Q: The target is YbaO, an AsnC family transcriptional regulator from Pseudomonadota: MDLDDHDRKILRLLQANAAQTVQEIADRVGLSATPVNRRIKRMEEAGLIRARVALIDQEGLGLRATLFIFVKTSRHDADWLERFSEGVARLPEVIEFYRMSGEVDYLIKVALPEIADYDAFYKKLIAIAPLSDVSASFAMEAIKNTTELPV

The starting design is a 73-residue minibinder: GKEDKYKIFVEMDFDEETGNLSVLIRIVPSEEPISEKKLEKFRKLLRKIDEYLRNRDEKAAEEMLEAYEEFLQ

Structure prediction before any mutation:
């Protein structure tokens, strides 16, 4: 899908604040509402705009801790991988979950009320599948945490 | 059952000149359950780390280091 300068400006506005009206976007990009609406609909139908969601302040919910959990596993069989992947993905504390290409096999990002809640979360992990080496570190400061992409 | 059969290691490094803190928590399977006392020390340590990160003063650092020594025992 080829994007022109108007498409890109619309995307930058939407990913910063999707609650804007079509007219507000139109005013900012220098178009009327009809072509703006058509461009947005086209990008949604193409799957480029995946969703419009509210972004919630994590600290405002009392989730003061962000932990990064690094899993190394000696288990590589398909059954273990499927159970672990599906089980971890269902945990509400888990906000990002990646299979890694480096020295660790998985990276799990979790949001917790406090760092001290980690042992309770670890118990949820081992209830899903056996684990051999689980390391965790925590964010001391969130210098940048954005959903915005470079358009 | 197996939900208590693990050991916790905390690798903490604190640079008193810069105030820089590095913490890595490792949990590995064990044949014996972790004691409630060890878990209490672990949680206390993590709370003292959090307090240091919020206040960054000498008293908070001393309490964190004390909690680390207690956890290691």

Where do they meet?

A: The binder's second strand pairs with the target strand running from S132 to F138. Its helix and first strand meet a target helix carrying I115, A116, Y118, D119 and Y122. All structures and binding effects here are computed, not measured.

Q: If K2E is made in the binder, would you call the result stronger or weaker?

A: Neither; predicted binding is comparable. K2, in a loop, only grazes target I126, and the glutamate finds no lasting partner, which may be why reversing the charge matters little. The starting design remains the parent, the best design so far, on which the next trial builds.

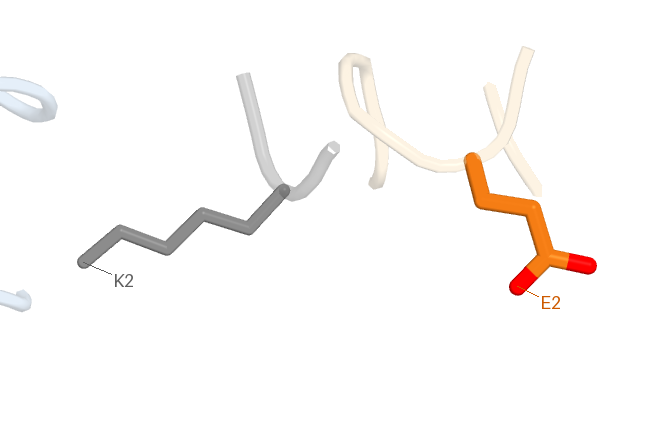
K2E is shown with the old binder laid onto the new pose, old side chain gray and new orange; target residues, blue in close-ups, are too distant to draw here. Only one of the repeated predictions is pictured each time, with dashes for its possible hydrogen bonds; some don't hold up in repeat predictions, and the text doesn't count them.

Q: I only have budget for variants that improve binding. Does R56A qualify?

A: It qualifies; predicted binding goes up, and this becomes the parent. The loop arginine brushes target M140, while alanine has no steady contact. Elsewhere, binder Y6 gains a hydrogen bond to target Y122, and binder I8 and F42 settle against that ring, although binder L39 and L46 each lose some packing. Any benefit seems indirect.

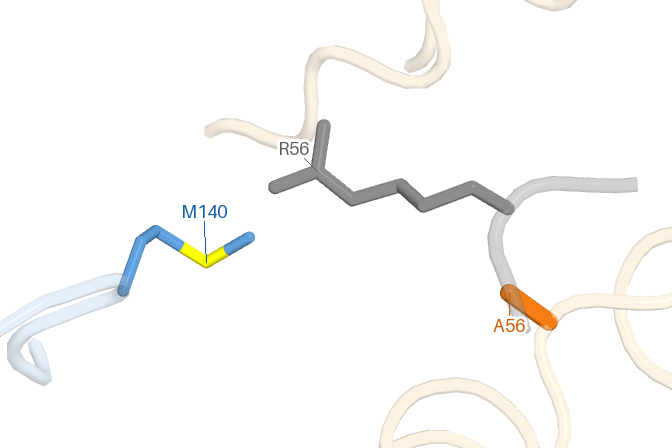
R56A is shown with target M140.

Q: Can L21V, I25T and I27F together be regarded as beneficial for engaging the target?

A: No, they are predicted to be highly detrimental. All lie on the pairing strand. V21 loses a light touch on target F138, and T25 keeps its backbone bond to target A136 but stops packing against Y118. F27 reaches more of the target helix, yet binder Y6 loses its hydrogen bond to target Y122. Lost hydrophobic cover and crowding could both contribute.

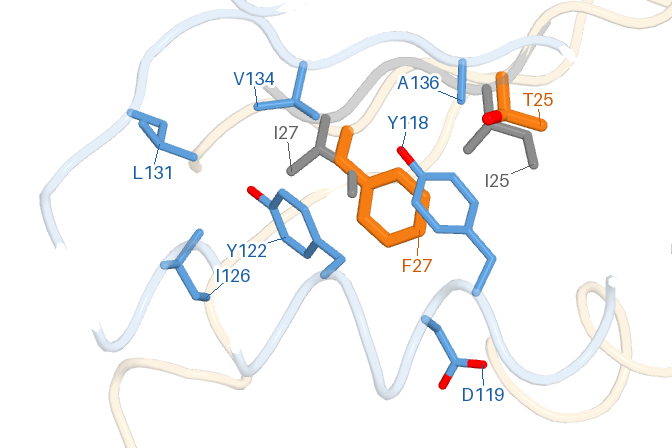
I27F and I25T are shown with target residues including Y118, Y122, V134 and A136.

Q: Could you tell me whether F42L with D50N tends to improve or spoil binding?

A: It tends to spoil it badly in the predictions. In the parent's helix, F42 rests on target D119 and Y122, while D50 hydrogen-bonds to the backbone of target I115 and A116. A carboxylate suits the exposed amides at the start of a helix, so asparagine may serve less well. The variant cannot be placed reliably, leaving its contacts unknown.

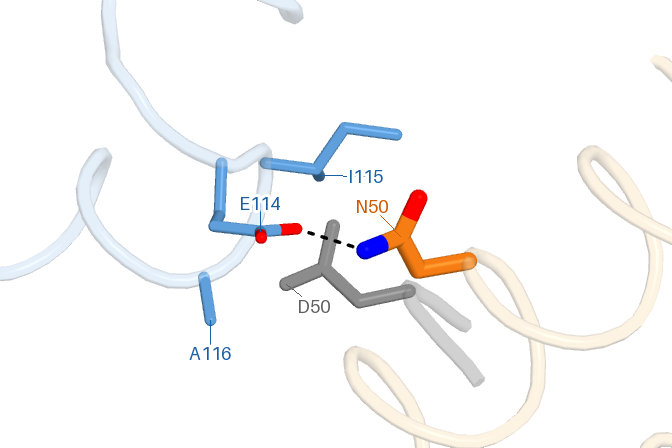
D50N is shown with target E114, I115 and A116.

Q: Would V23W, P29L and R47L make a stronger or weaker binder?

A: Much weaker, by prediction. On the strand, W23 adds target I115 to its F138 contact and L29 adds target L131 to S132; on the helix, L47 sits more firmly on target A116. But binder I49 and L53 come away from target F138, perhaps displaced by the bulky tryptophan.

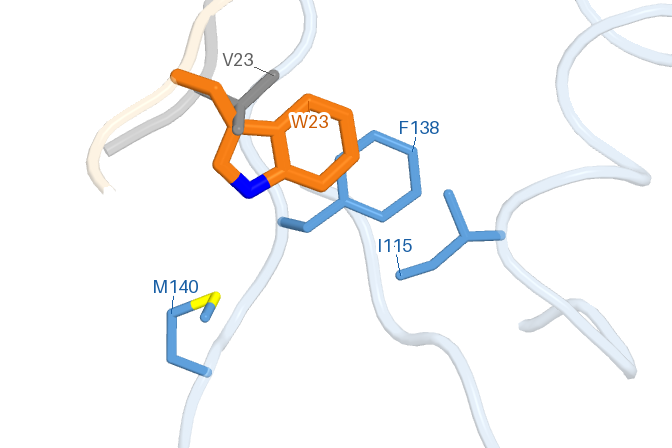
V23W is shown with target I115, F138 and M140.

Q: Does K2P with L24N earn a place in my budget?

A: It doesn't; predicted binding falls steeply. P2 skims target I126, and on the strand N24 replaces leucine's glancing contacts with a hydrogen bond to target S137. Meanwhile binder I8 and F42 leave target Y122, and binder R54 loses its salt bridge to target E114. Asparagine's low preference for strands may outweigh its new bond, though the proline could also matter.

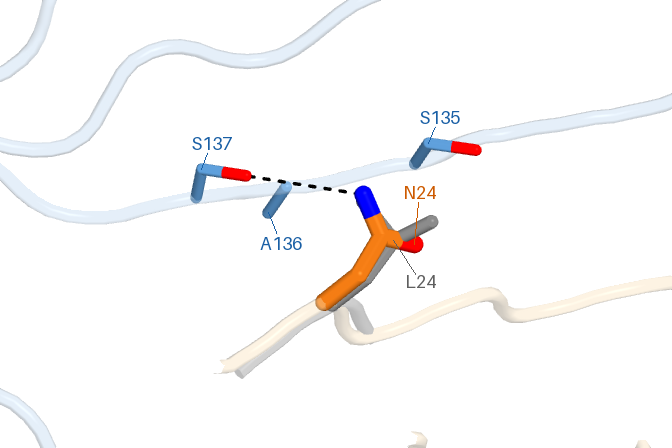
L24N is shown with target S135, A136 and S137.

Q: Is the combination of P29N, F42R and R54Q beneficial?

A: No, it is modelled as very detrimental. R42 forms a salt bridge with target D119 but gives up phenylalanine's packing on Y122. Q54 loses the bridge to target E114, and N29 loosens from target S132. The new charge pair apparently cannot cover those losses.

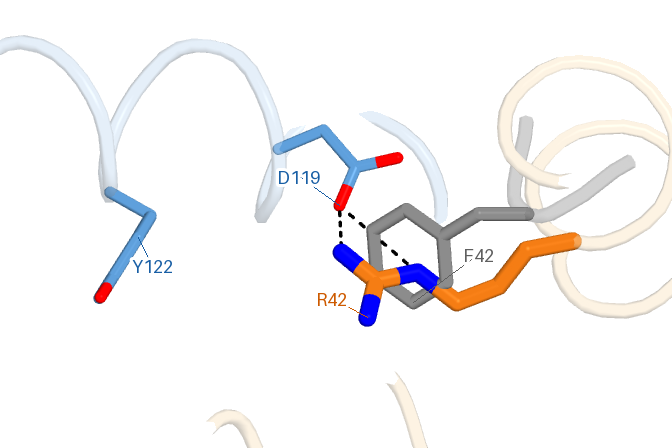
F42R is shown with target D119 and Y122.

Q: Do Y6L and I49V tend to improve binding or spoil it?

A: They are predicted to spoil it. Y6, on the first strand, hydrogen-bonds to target Y122 and lies against Y122 and I126; leucine has no hydroxyl and hardly reaches either. V49 keeps the helix's contact with target F138, so position 6 is the likelier cause, though this trial doesn't isolate it.

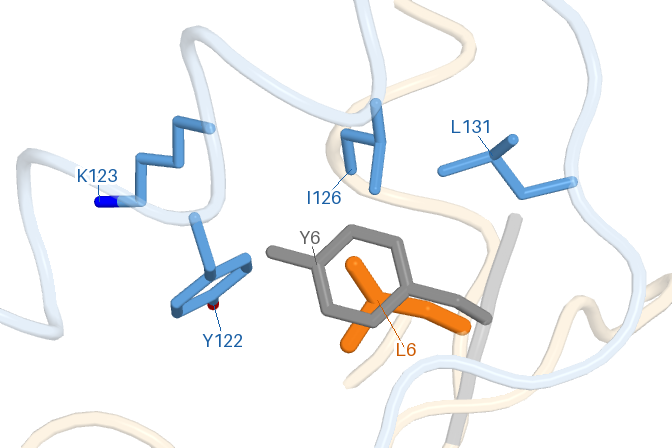
Y6L is shown with target Y122, K123, I126 and L131.

Q: With I27M alone, would you call the binder stronger or weaker?

A: Weaker, as computed. Methionine keeps the backbone bond to target V134 and the packing on Y122, and adds Y118. However, target Y122 loses its hydrogen bond with binder Y6 and its packing with binder I8 and F42. Branched, strand-favoring isoleucine may organize this cluster better than a flexible chain does.

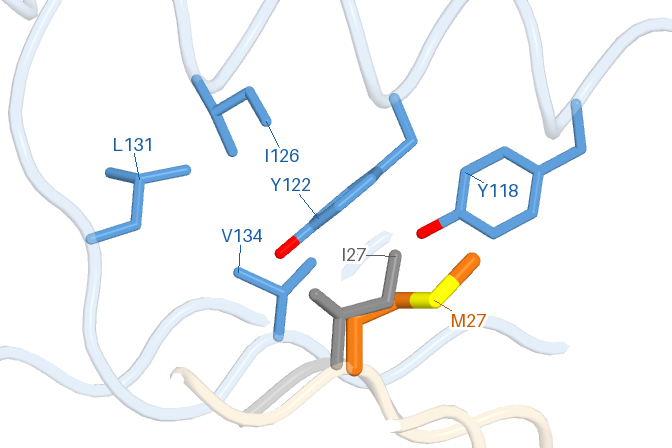
I27M is shown with target Y118, Y122, I126, L131 and V134.

Q: Does R47Y with Y52W qualify for the budget?

A: It qualifies; expected binding rises, and both helix substitutions join R56A in the parent. Y52 has no stable target contact, whereas the larger W52 lies against target M140, a good partner for an aromatic ring. Position 47 only brushes target A116 either way, and binder L53 leaves target F138. The contacts point to W52, but neither substitution is tried alone.

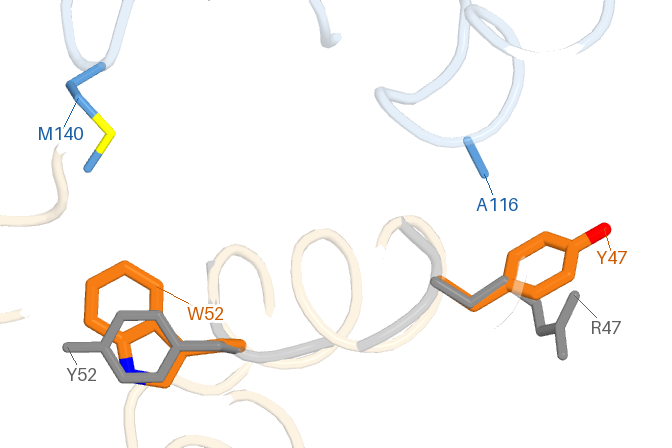
R47Y and Y52W are shown with target A116 and M140.

Q: Can V23A with I27M be regarded as beneficial on this parent?

A: No, the prediction is that it is detrimental. A23 retains valine's contacts with target S137 and F138, and M27 retains isoleucine's. Again, though, target Y122 loses binder Y6's hydrogen bond and F42's packing. The salt bridge from binder R26 to target D133 also goes.

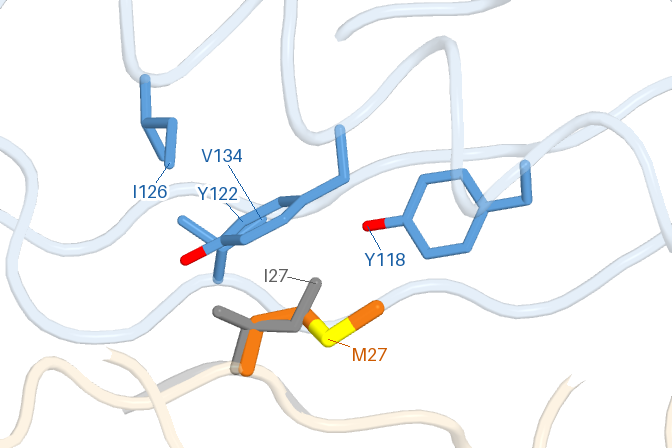
I27M is shown with target Y118, Y122, I126 and V134.

Q: And do K5E, I27M and K41Q improve or spoil binding?

A: They spoil predicted binding severely. Loop position 5 and helix position 41 have no steady target contact before or after. M27 keeps its own contacts, with the familiar losses at binder Y6 and F42, and Y6 also leaves target I126. The contacts don't fully explain so large a drop.

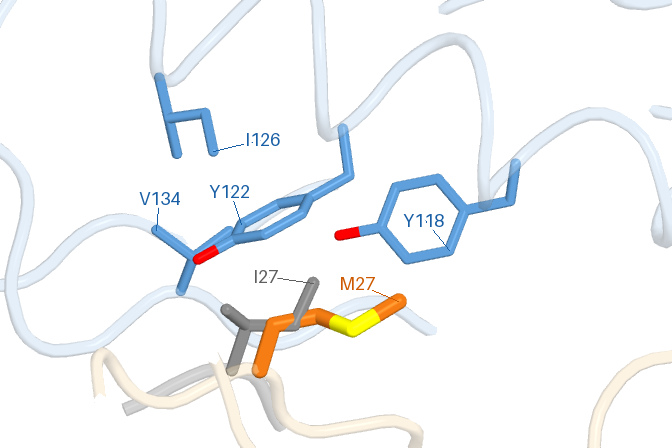
I27M is shown among target Y118, Y122, I126 and V134.

Q: Would Y6D, P29N and Y47K give a stronger or weaker binder?

A: A far weaker one is predicted. In the parent, Y6 covers target Y122 and I126, P29 rests on target S132, and Y47 grazes target A116. No trustworthy arrangement emerges for the variant, but a short, charged aspartate is plausibly a poor match for that hydrophobic patch.

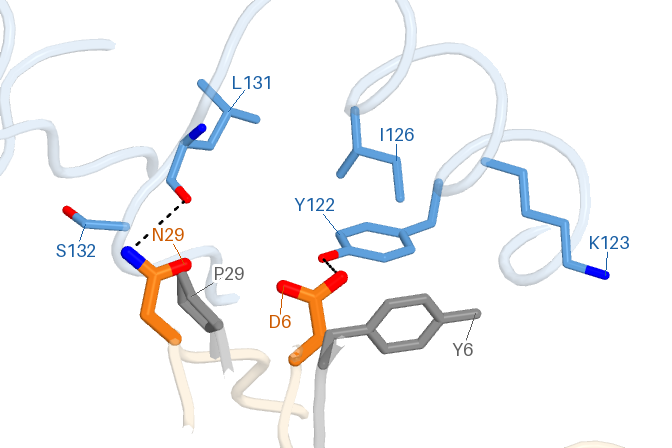
Y6D and P29N are shown with target Y122, K123, I126, L131 and S132.

Q: Is a variant with Y6F, F42L and R54F worth my budget?

A: It isn't; computed binding drops sharply. F6 preserves the packing but cannot hydrogen-bond to target Y122, and L42 scarcely reaches that ring. F54 trades the salt bridge with target E114 for contact with target R64. Any of these losses could contribute.

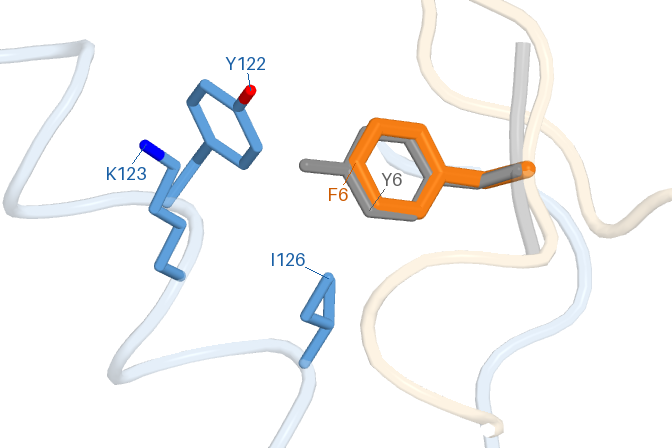
Y6F is shown with target Y122, K123 and I126.

Q: Can R26Q, I27W and W52N be considered beneficial?

A: No, they are expected to be strongly detrimental, and the variant's placement is too uncertain to read. The substitutions remove the charge that pairs with target D133 and the ring that covers target M140, and put a much larger residue where isoleucine fits against target Y118 and Y122. Their effects can't be separated.

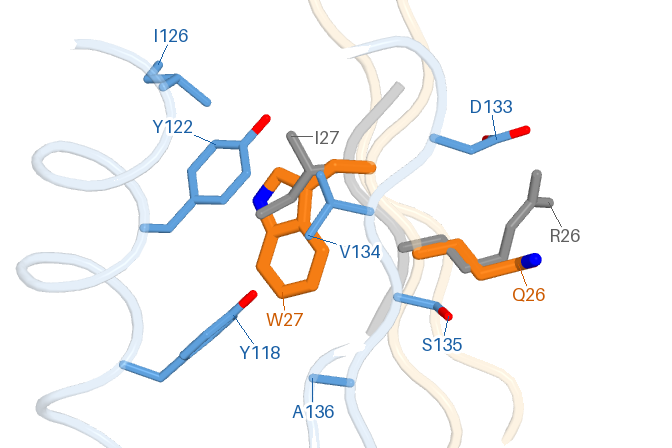
I27W and R26Q are shown with target residues including Y118, Y122, D133 and V134.

Q: Could you tell me whether P29A, I34V and A56R tend to improve or spoil binding?

A: They tend to improve it in the predictions, and this becomes the parent. A29 keeps proline's packing on target S132 and adds a backbone hydrogen bond to it. Alanine has the amide hydrogen that proline lacks, which probably lets the strands pair further. Loop position 34 stays off the target, and R56 again brushes target M140. Since this undoes R56A, alanine there is not required for a gain, though the reversal's own effect is unknown.

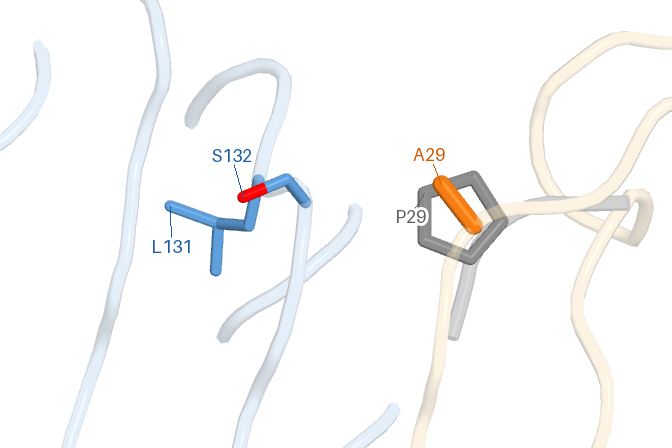
P29A is shown with target L131 and S132.

Q: If L21E and L46Q are made, is the result stronger or weaker?

A: Far weaker, as modelled, with no dependable bound structure. In the parent, strand residue L21 sits against target F138 and M140, and helix residue L46 against target A116 and D119. Burying charged or polar groups there is probably costly, and might also unsettle the binder's fold.

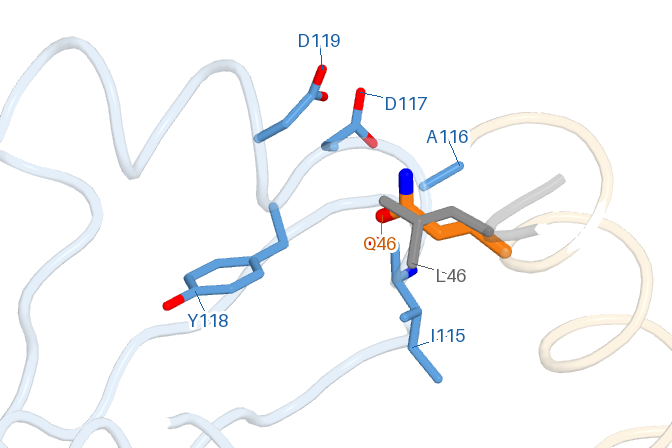
L46Q is shown with target I115, A116, D117, Y118 and D119.

Q: Do I25M, D50Y and R56Y qualify for the budget?

A: They don't; predicted binding goes far down. The new contacts are unclear because the variant has no reliable placement. Tyrosine replaces the D50 carboxylate that bonds to the backbone of target I115 and A116, methionine replaces the branched I25 on target Y118, and R56 has only a light touch on target M140 to lose. Losing D50 is a plausible cause, but it never changes alone.

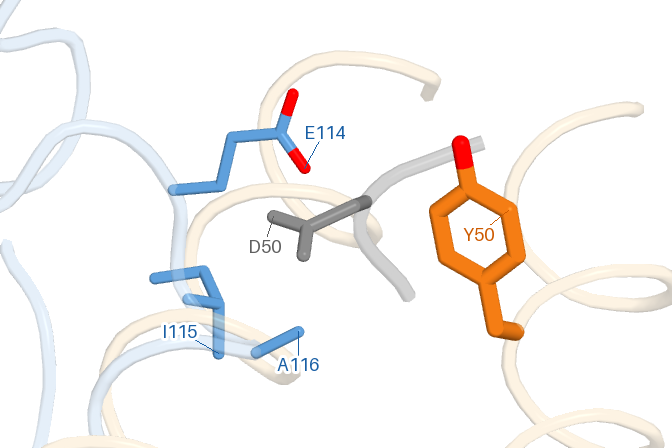
D50Y is shown with target E114, I115 and A116, the variant laid onto the earlier design's pose.

Q: Which design is best overall?

A: The one carrying P29A, I34V, R47Y and Y52W, with position 56 back to arginine. It is predicted to bind far better than the start, with a confidently modelled interface. Its sequence is: GKEDKYKIFVEMDFDEETGNLSVLIRIVASEEPVSEKKLEKFRKLLYKIDEWLRNRDEKAAEEMLEAYEEFLQ

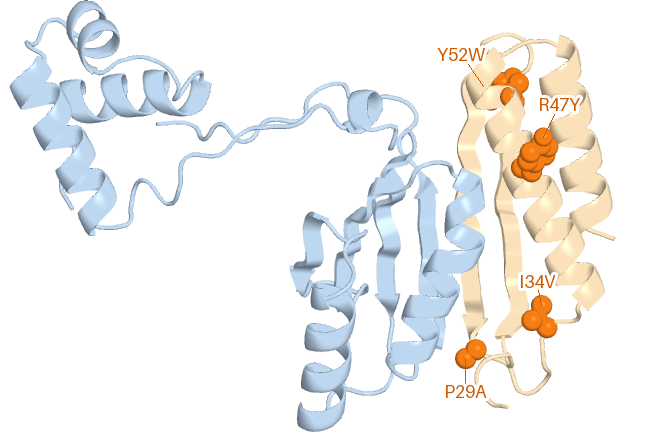
The whole final complex is shown with the target pale blue, the binder pale orange and side chains that differ from the start as orange spheres.

Q: What does this target want from a binder?

A: The predictions favor a strand that hydrogen-bonds along the target's edge, from binder V23, I25, I27 and A29 to target S137, A136, V134 and S132. Compact, branched hydrophobic residues appear to suit 23, 25 and 27, and a free backbone amide suits 29.

They also favor aromatic cover for target Y122, from binder Y6 with its hydroxyl and from F42. Binder L21, V23, I49, W52 and L53 supply hydrophobic cover for the target's F138 and M140 patch, and binder L46 rests on the target helix. Binder D50 meets the backbone at that helix's start, while binder R26, R43 and R54 pair with target D133, D119 and E114.

The predictions argue against methionine at 27 and, less certainly because the substitutions come in groups, against large rings at 23 or 27, polar residues at 21 or 46, and replacing Y6, F42 or D50. A new contact is generally a poor trade when it loosens the cluster around target Y122.